Editing a nanobody against a NUDIX domain-containing protein

The surface this nanobody covers is a glutamate-rich helical stretch of a NUDIX domain-containing protein, together with the loops on either side. Computation supplies both the structures and the verdict on whether an edit strengthens, weakens or maintains binding; nothing here is measured.

Target: MNKEVRVGVAAVILREGRILLGERIGSHGANTWATPGGHLELGESIEECAERETLEETGLTVDSFKKLAFTNDVFEKEGKHYVTLFVVASCLTGEPQVTEPNKCKQWQWFELDKLPEPLFLPLTNLLKESVDFGAIA

Starting nanobody: EVQLVESGGGLVQAGGSLRLSCAASGSISFSGSARWYRQAPGKQRELVASIFRGGSTFYVDSVKGRFTISRDNAENTLYLQMNSLKPEDTAVYYCWDRSGTNPSDHYWGQGTQVTVSS

The two are predicted to dock like this:
């Protein structure tokens, strides 16, 4: 680890009461389910990052952004540390594509009360915050 | 008042090239996320290309390698270079730009017709 804490952005994409999650591969949190997301880049707004990462990873365009929460996520095994900023967005049409198959195995929509296991650490930490996804949707 | 005005459309033979321009006026600039969309007759409007604040780009599969999105911040203009045009590219092309102050706000251009003949 290069002694840096990084800022990540996670896009909580909701459609008809379901959340979009993808199965991670090839990096920290491999074989867990996560939202689209990635590093916040210099000069980029949180919403711009959520939009960019979602489009790059799934081919979907999103809008109607709301800031949701942040989590402090220490990946001890990998020696990585992120503050993850969660932003809710909506995507009314289209189906996700696996645009980066060396980083993601598949995308699926899940009912909010029937999430898959295991979850990516930041998403697990988000759920400990007593977040009400229904009030946001 | 913010306006986006496309130009550069027209009739072109298959295999030819066109360069679309989108000029922004008012307080808007192409410094953030900007996109080109198109709408063929009887079809829904579809994304063609995006360019992001850092300069990275995204293209739908049907145009990869043929189209290039770019912008010129000094001219406050978004471009779409379209090469190796096909009849399937026939559509009205729209530019789209996200407001820099409210990320839920965005602006549409009025559109420019591109017709590709065989």
């Amino acid at each position: 680890m290069n002694k840096e804490v990084r800022v990540g952005v996670a896009a909580v994409i909701l459609r008809e009461g379901r959340i979009l999650l993808g199965e991670r591969i090839g990096s920290h949190g491999a074989n867990t389910w996560a939202t689209p997301g990635g590093h916040l880049e210099l000069g980029e707004s949180i919403e711009e990052c959520a939009e960019r990462e979602t489009l790059e990873e799934t081919g979907l365009t999103v809008d109607s952004f709301k800031k949701l929460a942040f989590t402090n996520d220490v990946f001890e095994k990998e020696g990585k540390h992120y503050v993850t900023l969660f932003v809710v967005a909506s995507c009314l049409t289209g189906e996700p594509q696996v645009t980066e198959p060396n980083k993601c195995k598949q995308w699926q929509w899940f009912e909010l009360d029937k999430l898959p296991e295991p979850l990516f650490l930041p998403l697990t930490n988000l759920l400990k915050e007593s977040v009400d996804f229904g009030a946001i949707a | 008042e913010v306006q986006l005005v496309e130009s550069g459309g027209g009739l072109v033979q298959a295999g030819g090239s066109l360069r679309l321009s989108c000029a922004a006026s008012g307080s808007i600039s192409f410094s953030g996320s900007a996109r080109w969309y198109r709408q063929a007759p009887g079809k829904q409007r579809e994304l063609v290309a995006s360019i992001f604040r850092g300069g990275s780009t995204f293209y739908v599969d049907s145009v990869k390698g043929r189209f290039t999105i770019s912008r010129d911040n000094a001219e406050n203009t978004l471009y779409l270079q379209m090469n190796s045009l096909k009849p399937e590219d026939t559509a009205v092309y729209y530019c789209w730009d996200r407001s820099g102050t409210n990320p839920s706000d965005h602006y549409w251009g009025q559109g420019t017709q591109v017709t590709v003949s065989s």

Numbering runs sequentially along each chain, without an antibody scheme. Edits always refer to the nanobody, and each round builds on the baseline, the best design so far.

Round 1 makes S104H/D105V in CDR3. S104 only grazes target S64 and F65, and D105 has no steady contact. The pair is predicted to boost binding greatly and becomes the baseline. H104 packs on target F65, while V105 stays free. Elsewhere, binder S56 gains a hydrogen bond to target E56, and binder F58 reaches target G59. Ring packing and the removal of a negative charge near an acidic surface could both help.

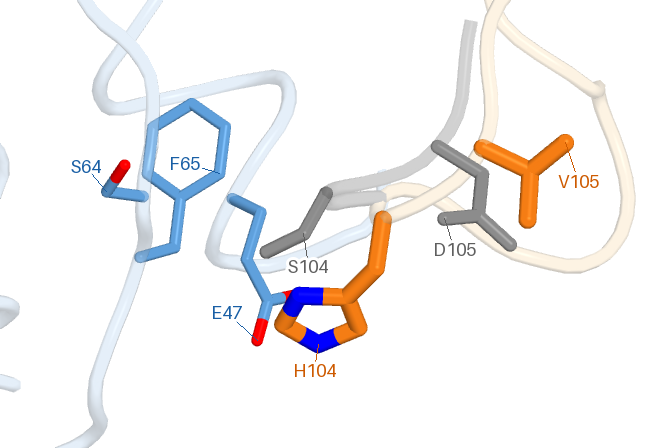
S104H/D105V near target E47, S64 and F65, with old side chains gray, new ones orange and target residues blue. In every panel, a dashed line is a polar contact in that particular model; only those that persist from model to model count as bonds in the text.

Round 2 tries G54L/S99D. G54 in CDR2 has no lasting contact, and S99 in CDR3 brushes target E48. The variant ranks far worse and is dropped. It has no reliable pose to inspect, though an aspartate near target E48 might be repelled.

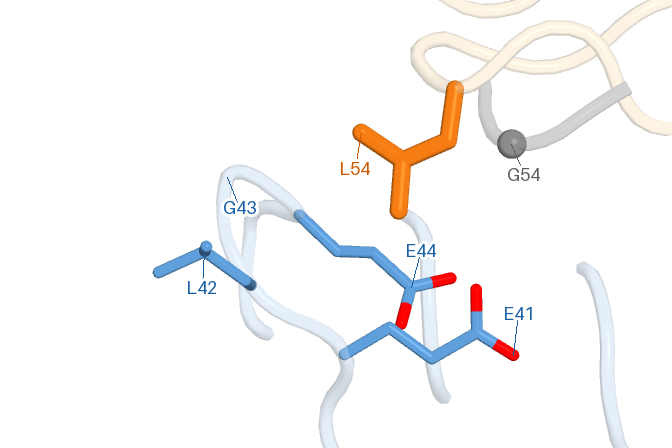
G54L beside target E41, L42, G43 and E44.

Round 3 combines S33L/F52L/R98K. S33 in CDR1 hydrogen-bonds to target E51, F52 in CDR2 lies against target R52 and L55, and R98 in CDR3 forms a salt bridge with target E51 and touches F65. The result is a large predicted loss, with no convincing placement. Leucine cannot supply serine's hydrogen bond or phenylalanine's flat face, and lysine has fewer hydrogen-bond donors than arginine, so any of these edits could be responsible.

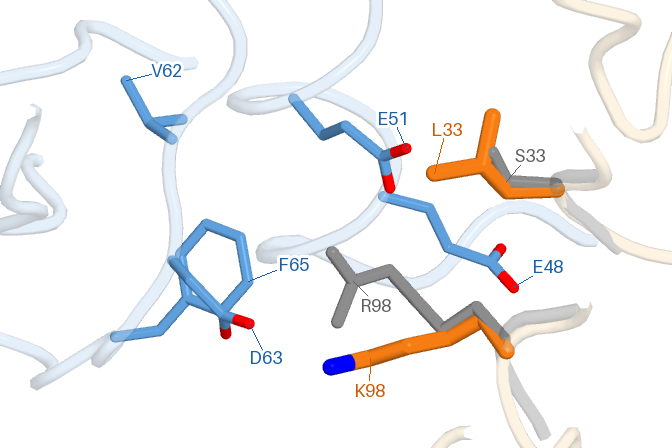
R98K and S33L, laid onto the baseline pose, with target E48, E51, V62, D63 and F65.

Round 4 makes G54I alone, at the glycine that lacks a steady partner. This design is predicted to bind better and becomes the baseline. I54 packs against target E41, E44 and R52, and neighboring binder R53 shifts its packing from target G43 to E48. Charged residues have hydrocarbon stems, and isoleucine probably fills the space beside them.

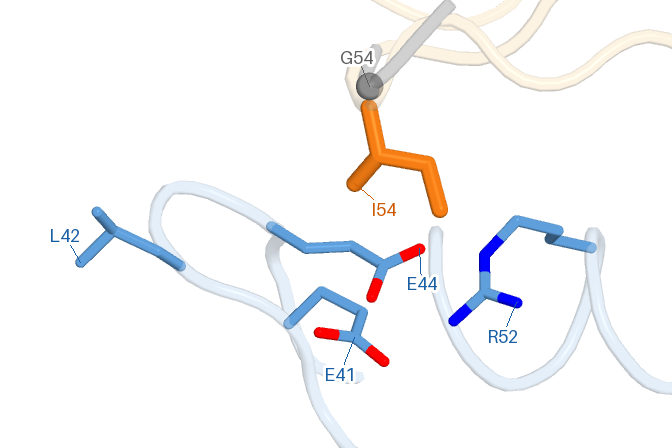
G54I with target E41, L42, E44 and R52.

Round 5 tests R35L/R53S/F58W. R35 in CDR1 pairs with target E51 and touches T61. In CDR2, R53 forms a salt bridge with target E48, and F58 rests on target L55 and E56. The combination ranks far worse, and its position on the target is uncertain. Stripping positive charge from opposite these glutamates is a plausible cause, though the larger ring may also matter.

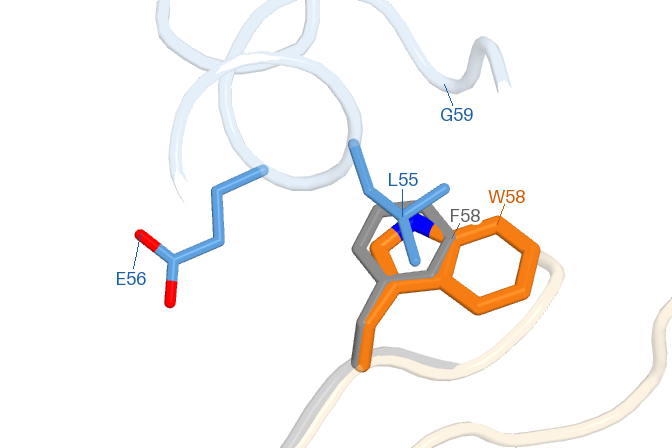
F58W, laid onto the baseline pose, with target L55, E56 and G59.

Round 6 makes F52G/F58Y, changing the rings that flank target L55; F52 also meets target R52, and F58 target E56. This is predicted to diminish binding sharply. No dependable pose emerges. Glycine removes an entire ring whereas tyrosine only adds a hydroxyl, so F52G is the likelier cause.

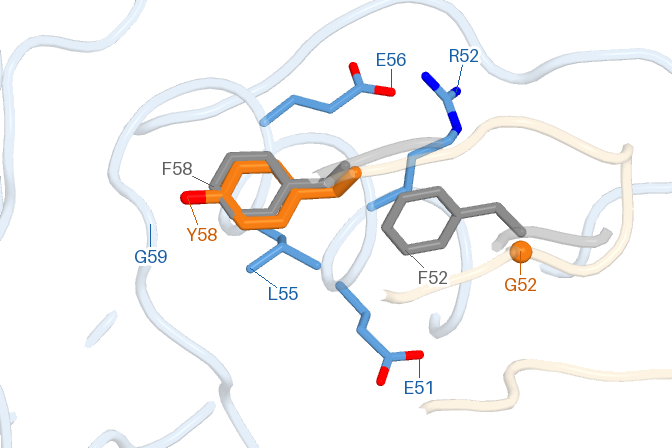
F58Y and F52G with target E51, R52, L55, E56 and G59.

Round 7 makes I54W, replacing the isoleucine that lies against target E41, E44 and R52. The design is predicted to bind far worse. W54 touches target E41 and L42 and hydrogen-bonds to the L42 backbone, but no longer packs on E44 or R52. Binder R53 loses its packing on target E48, and binder S56 its bond to target E56. The bulky ring seems to unsettle CDR2, costing more than its new bond returns.

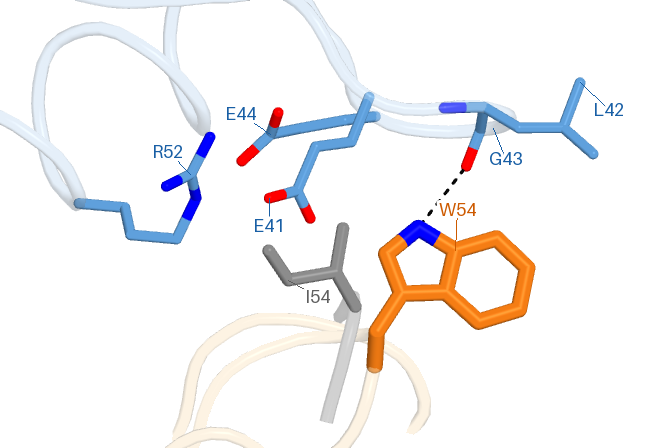
I54W with target E41, L42, G43, E44 and R52.

Round 8 tests F58Y alone, at the ring covering target L55 and E56. Predicted binding is essentially unchanged, and the baseline stays. Y58 keeps the same partners, and a new hydrogen bond from binder H104's neighbor H106 to target D63 brings no evident benefit. Tolerance of tyrosine here strengthens the case against F52G in round 6.

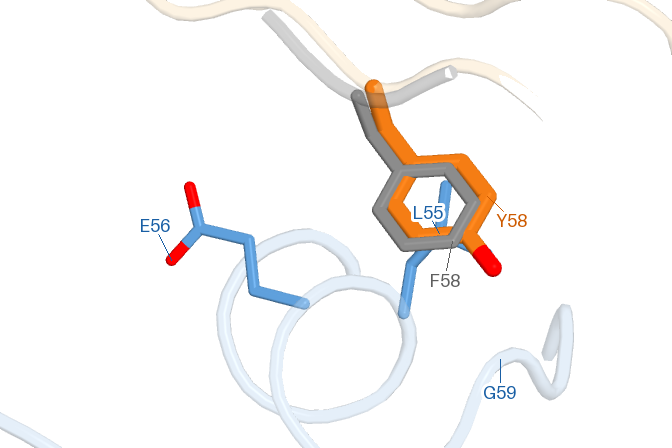
F58Y with target L55, E56 and G59.

Round 9 tries F52V/R53Y. F52 contacts target R52 and L55, while R53 lies along target E48 and pairs with its charge. A large predicted loss follows, without a trustworthy pose. Valine has less reach than phenylalanine and tyrosine cannot keep the salt bridge; either could explain it.

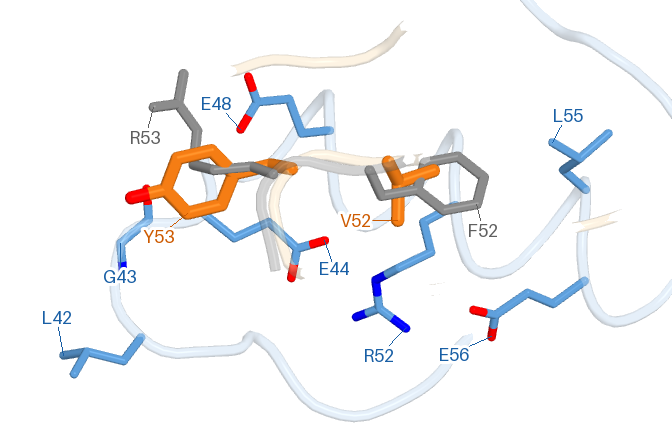
R53Y and F52V with target L42, G43, E44, E48, R52, L55 and E56.

Round 10 makes F52D/I54L/H104W. F52 sits on target R52 and L55, I54 on target E41, E44 and R52, and H104 on target F65. The variant ranks far worse and cannot be placed with confidence. Aspartate seems poorly suited to a leucine surrounded by acids, but the edits cannot be separated.

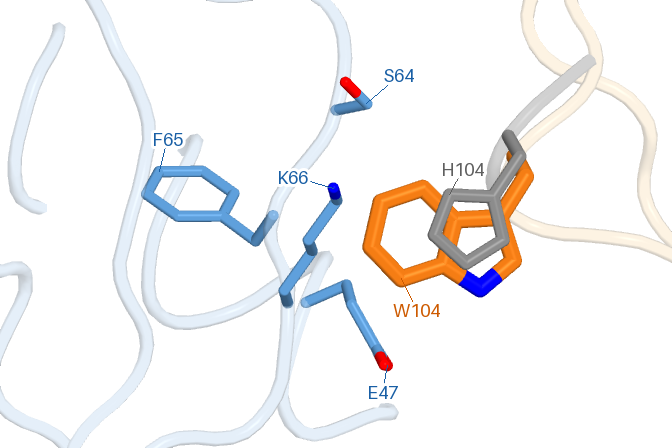
H104W with target E47, S64, F65 and K66.

Round 11 makes G100S at a CDR3 position with no stable target contact. It ranks about level with the baseline and is not kept. S100 also finds no partner, which probably explains the indifference.

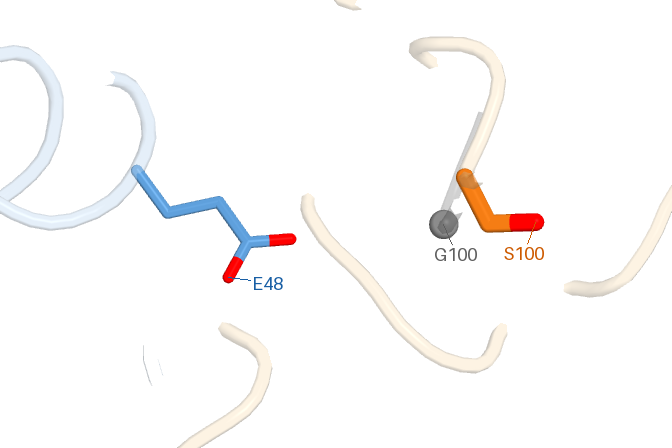
G100S with target E48.

Round 12 pairs F58Y/W96Y. F58 covers target L55 and E56, and W96 in CDR3 barely reaches target E51. The design is predicted to bind worse. Y58 retains its contacts, Y96 has no steady one, and binder S56 loses its bond to target E56. Since F58Y alone is neutral, suspicion falls on W96Y; the tryptophan may support the binding loops.

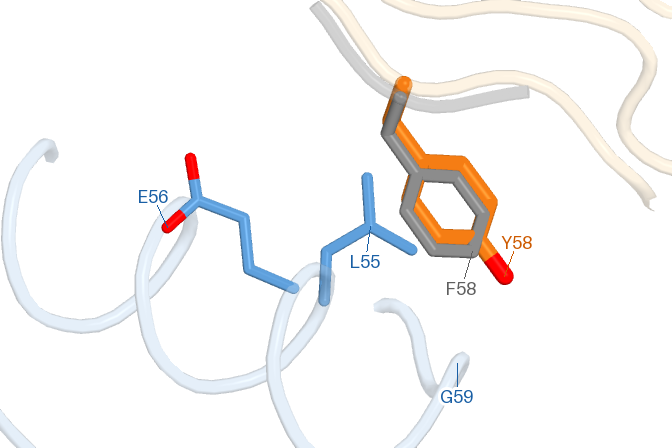
F58Y with target L55, E56 and G59.

Round 13 tests F52M/R98I. F52 rests on target R52 and L55. In this baseline, R98 forms salt bridges with target E51 and D63, hydrogen-bonds to the V62 backbone and packs on E51 and F65. The edits are predicted to diminish binding greatly, leaving no credible pose. Isoleucine can make none of those polar links, and flexible methionine may be a poor substitute for a ring.

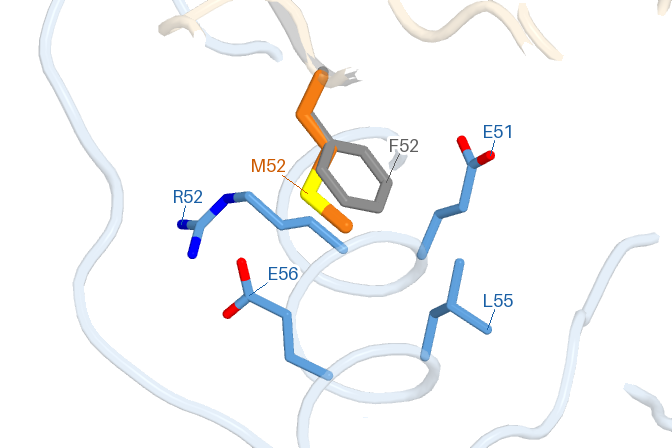
F52M, laid onto the baseline pose, with target E51, R52, L55 and E56.

Round 14 makes G32S/R35K in CDR1. G32 skims target E48, and R35 pairs with target E51 while touching T61. The variant ranks worse. S32 hydrogen-bonds to target E48, and K35 keeps the salt bridge but loses target T61. Binder R53 stops packing on target E48, and binder R98 lets go of target V62 and F65. Keeping the charge apparently does not suffice to preserve the surrounding fit, though either edit could be disturbing it.

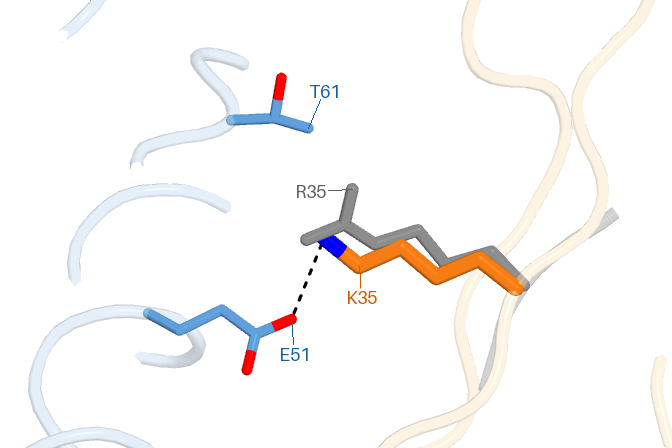
R35K with target E51 and T61.

Round 15 combines F58Y/G100S/H104N. F58 lies on target L55 and E56, G100 has no steady partner, and H104 packs on target F65. The result is a predicted gain, and all three edits enter the baseline. Y58 now contacts target L55 and G59, and S100 remains free. N104 packs on target S64 and F65 and hydrogen-bonds to the F65 backbone. The other edits are neutral singly, so this compact amide is the likeliest contributor, although it is never tested alone.

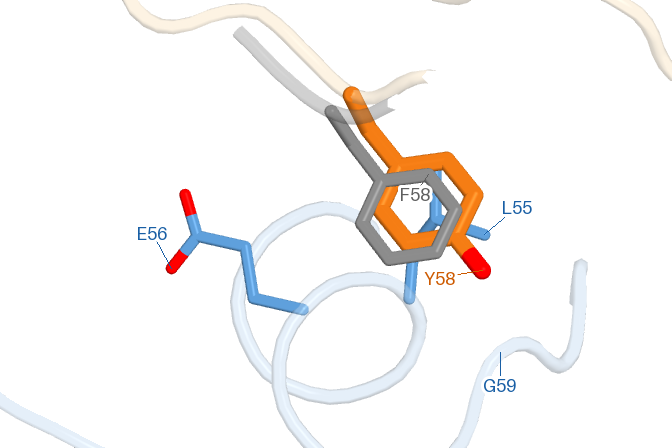
F58Y with target L55, E56 and G59.

Round 16 tries I54L/S56Y/N104Y. I54 meets target E41, E44 and R52, S56 in CDR2 hydrogen-bonds to target E56, and N104 holds target S64 and F65. The design is predicted to bind far worse and is set aside. L54 and Y104 only graze their loops, and Y56 trades the hydrogen bond for packing on target R52. Binder R98 loses target V62, D63 and F65. Binder R35 picks up target V62 and D63, and framework L47 reaches target T61, but this rearrangement apparently cannot replace the close fit.

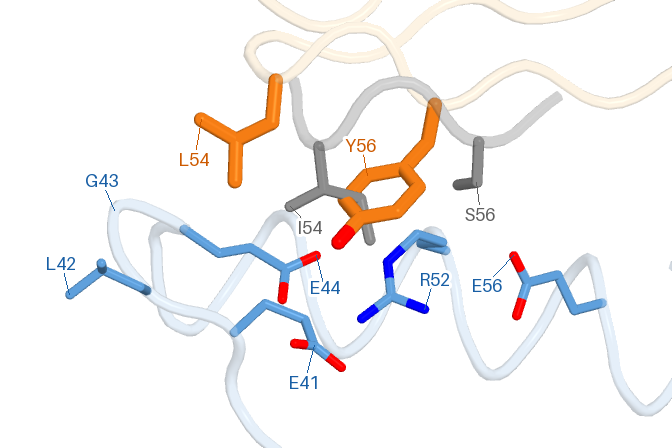
I54L and S56Y with target E41, L42, G43, E44, R52 and E56.

The best design comes from round 15. It carries G54I/F58Y/G100S/S104N/D105V, has a confidently modelled interface and ranks far better than the start.

Final nanobody: EVQLVESGGGLVQAGGSLRLSCAASGSISFSGSARWYRQAPGKQRELVASIFRIGSTYYVDSVKGRFTISRDNAENTLYLQMNSLKPEDTAVYYCWDRSSTNPNVHYWGQGTQVTVSS

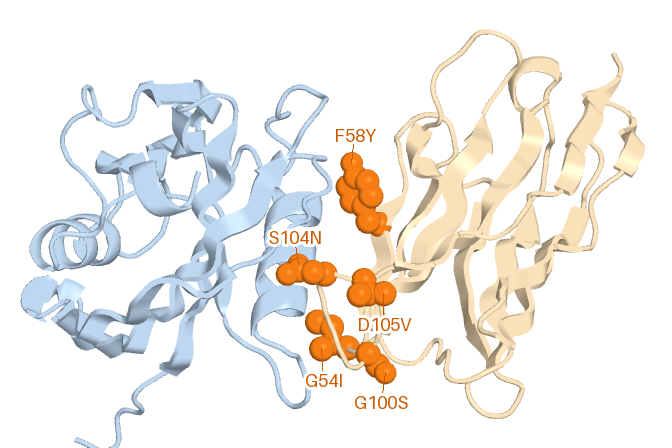
The final complex, with the target pale blue, the binder pale orange and side chains that differ from the start as orange spheres.

The predictions favor a binder that answers this target's acids with arginines and small hydroxyl groups. Binder S33, R35 and R98 converge on target E51, with R98 also reaching D63; binder R53 pairs with target E48, and binder S56 bonds to target E56. Target L55 calls for nonpolar cover from binder L47, F52 and either phenylalanine or tyrosine at 58. At the edges, the models prefer isoleucine at binder position 54, against target E41, E44 and R52, and asparagine at 104, against the target F65 backbone, while binder P103 rests on target E47.

The predictions argue against tryptophan at binder position 54. They also discourage replacing binder F52, W96 or the interface arginines, adding acidic residues, and putting large rings at 56 or 104, although those warnings rest on combined edits.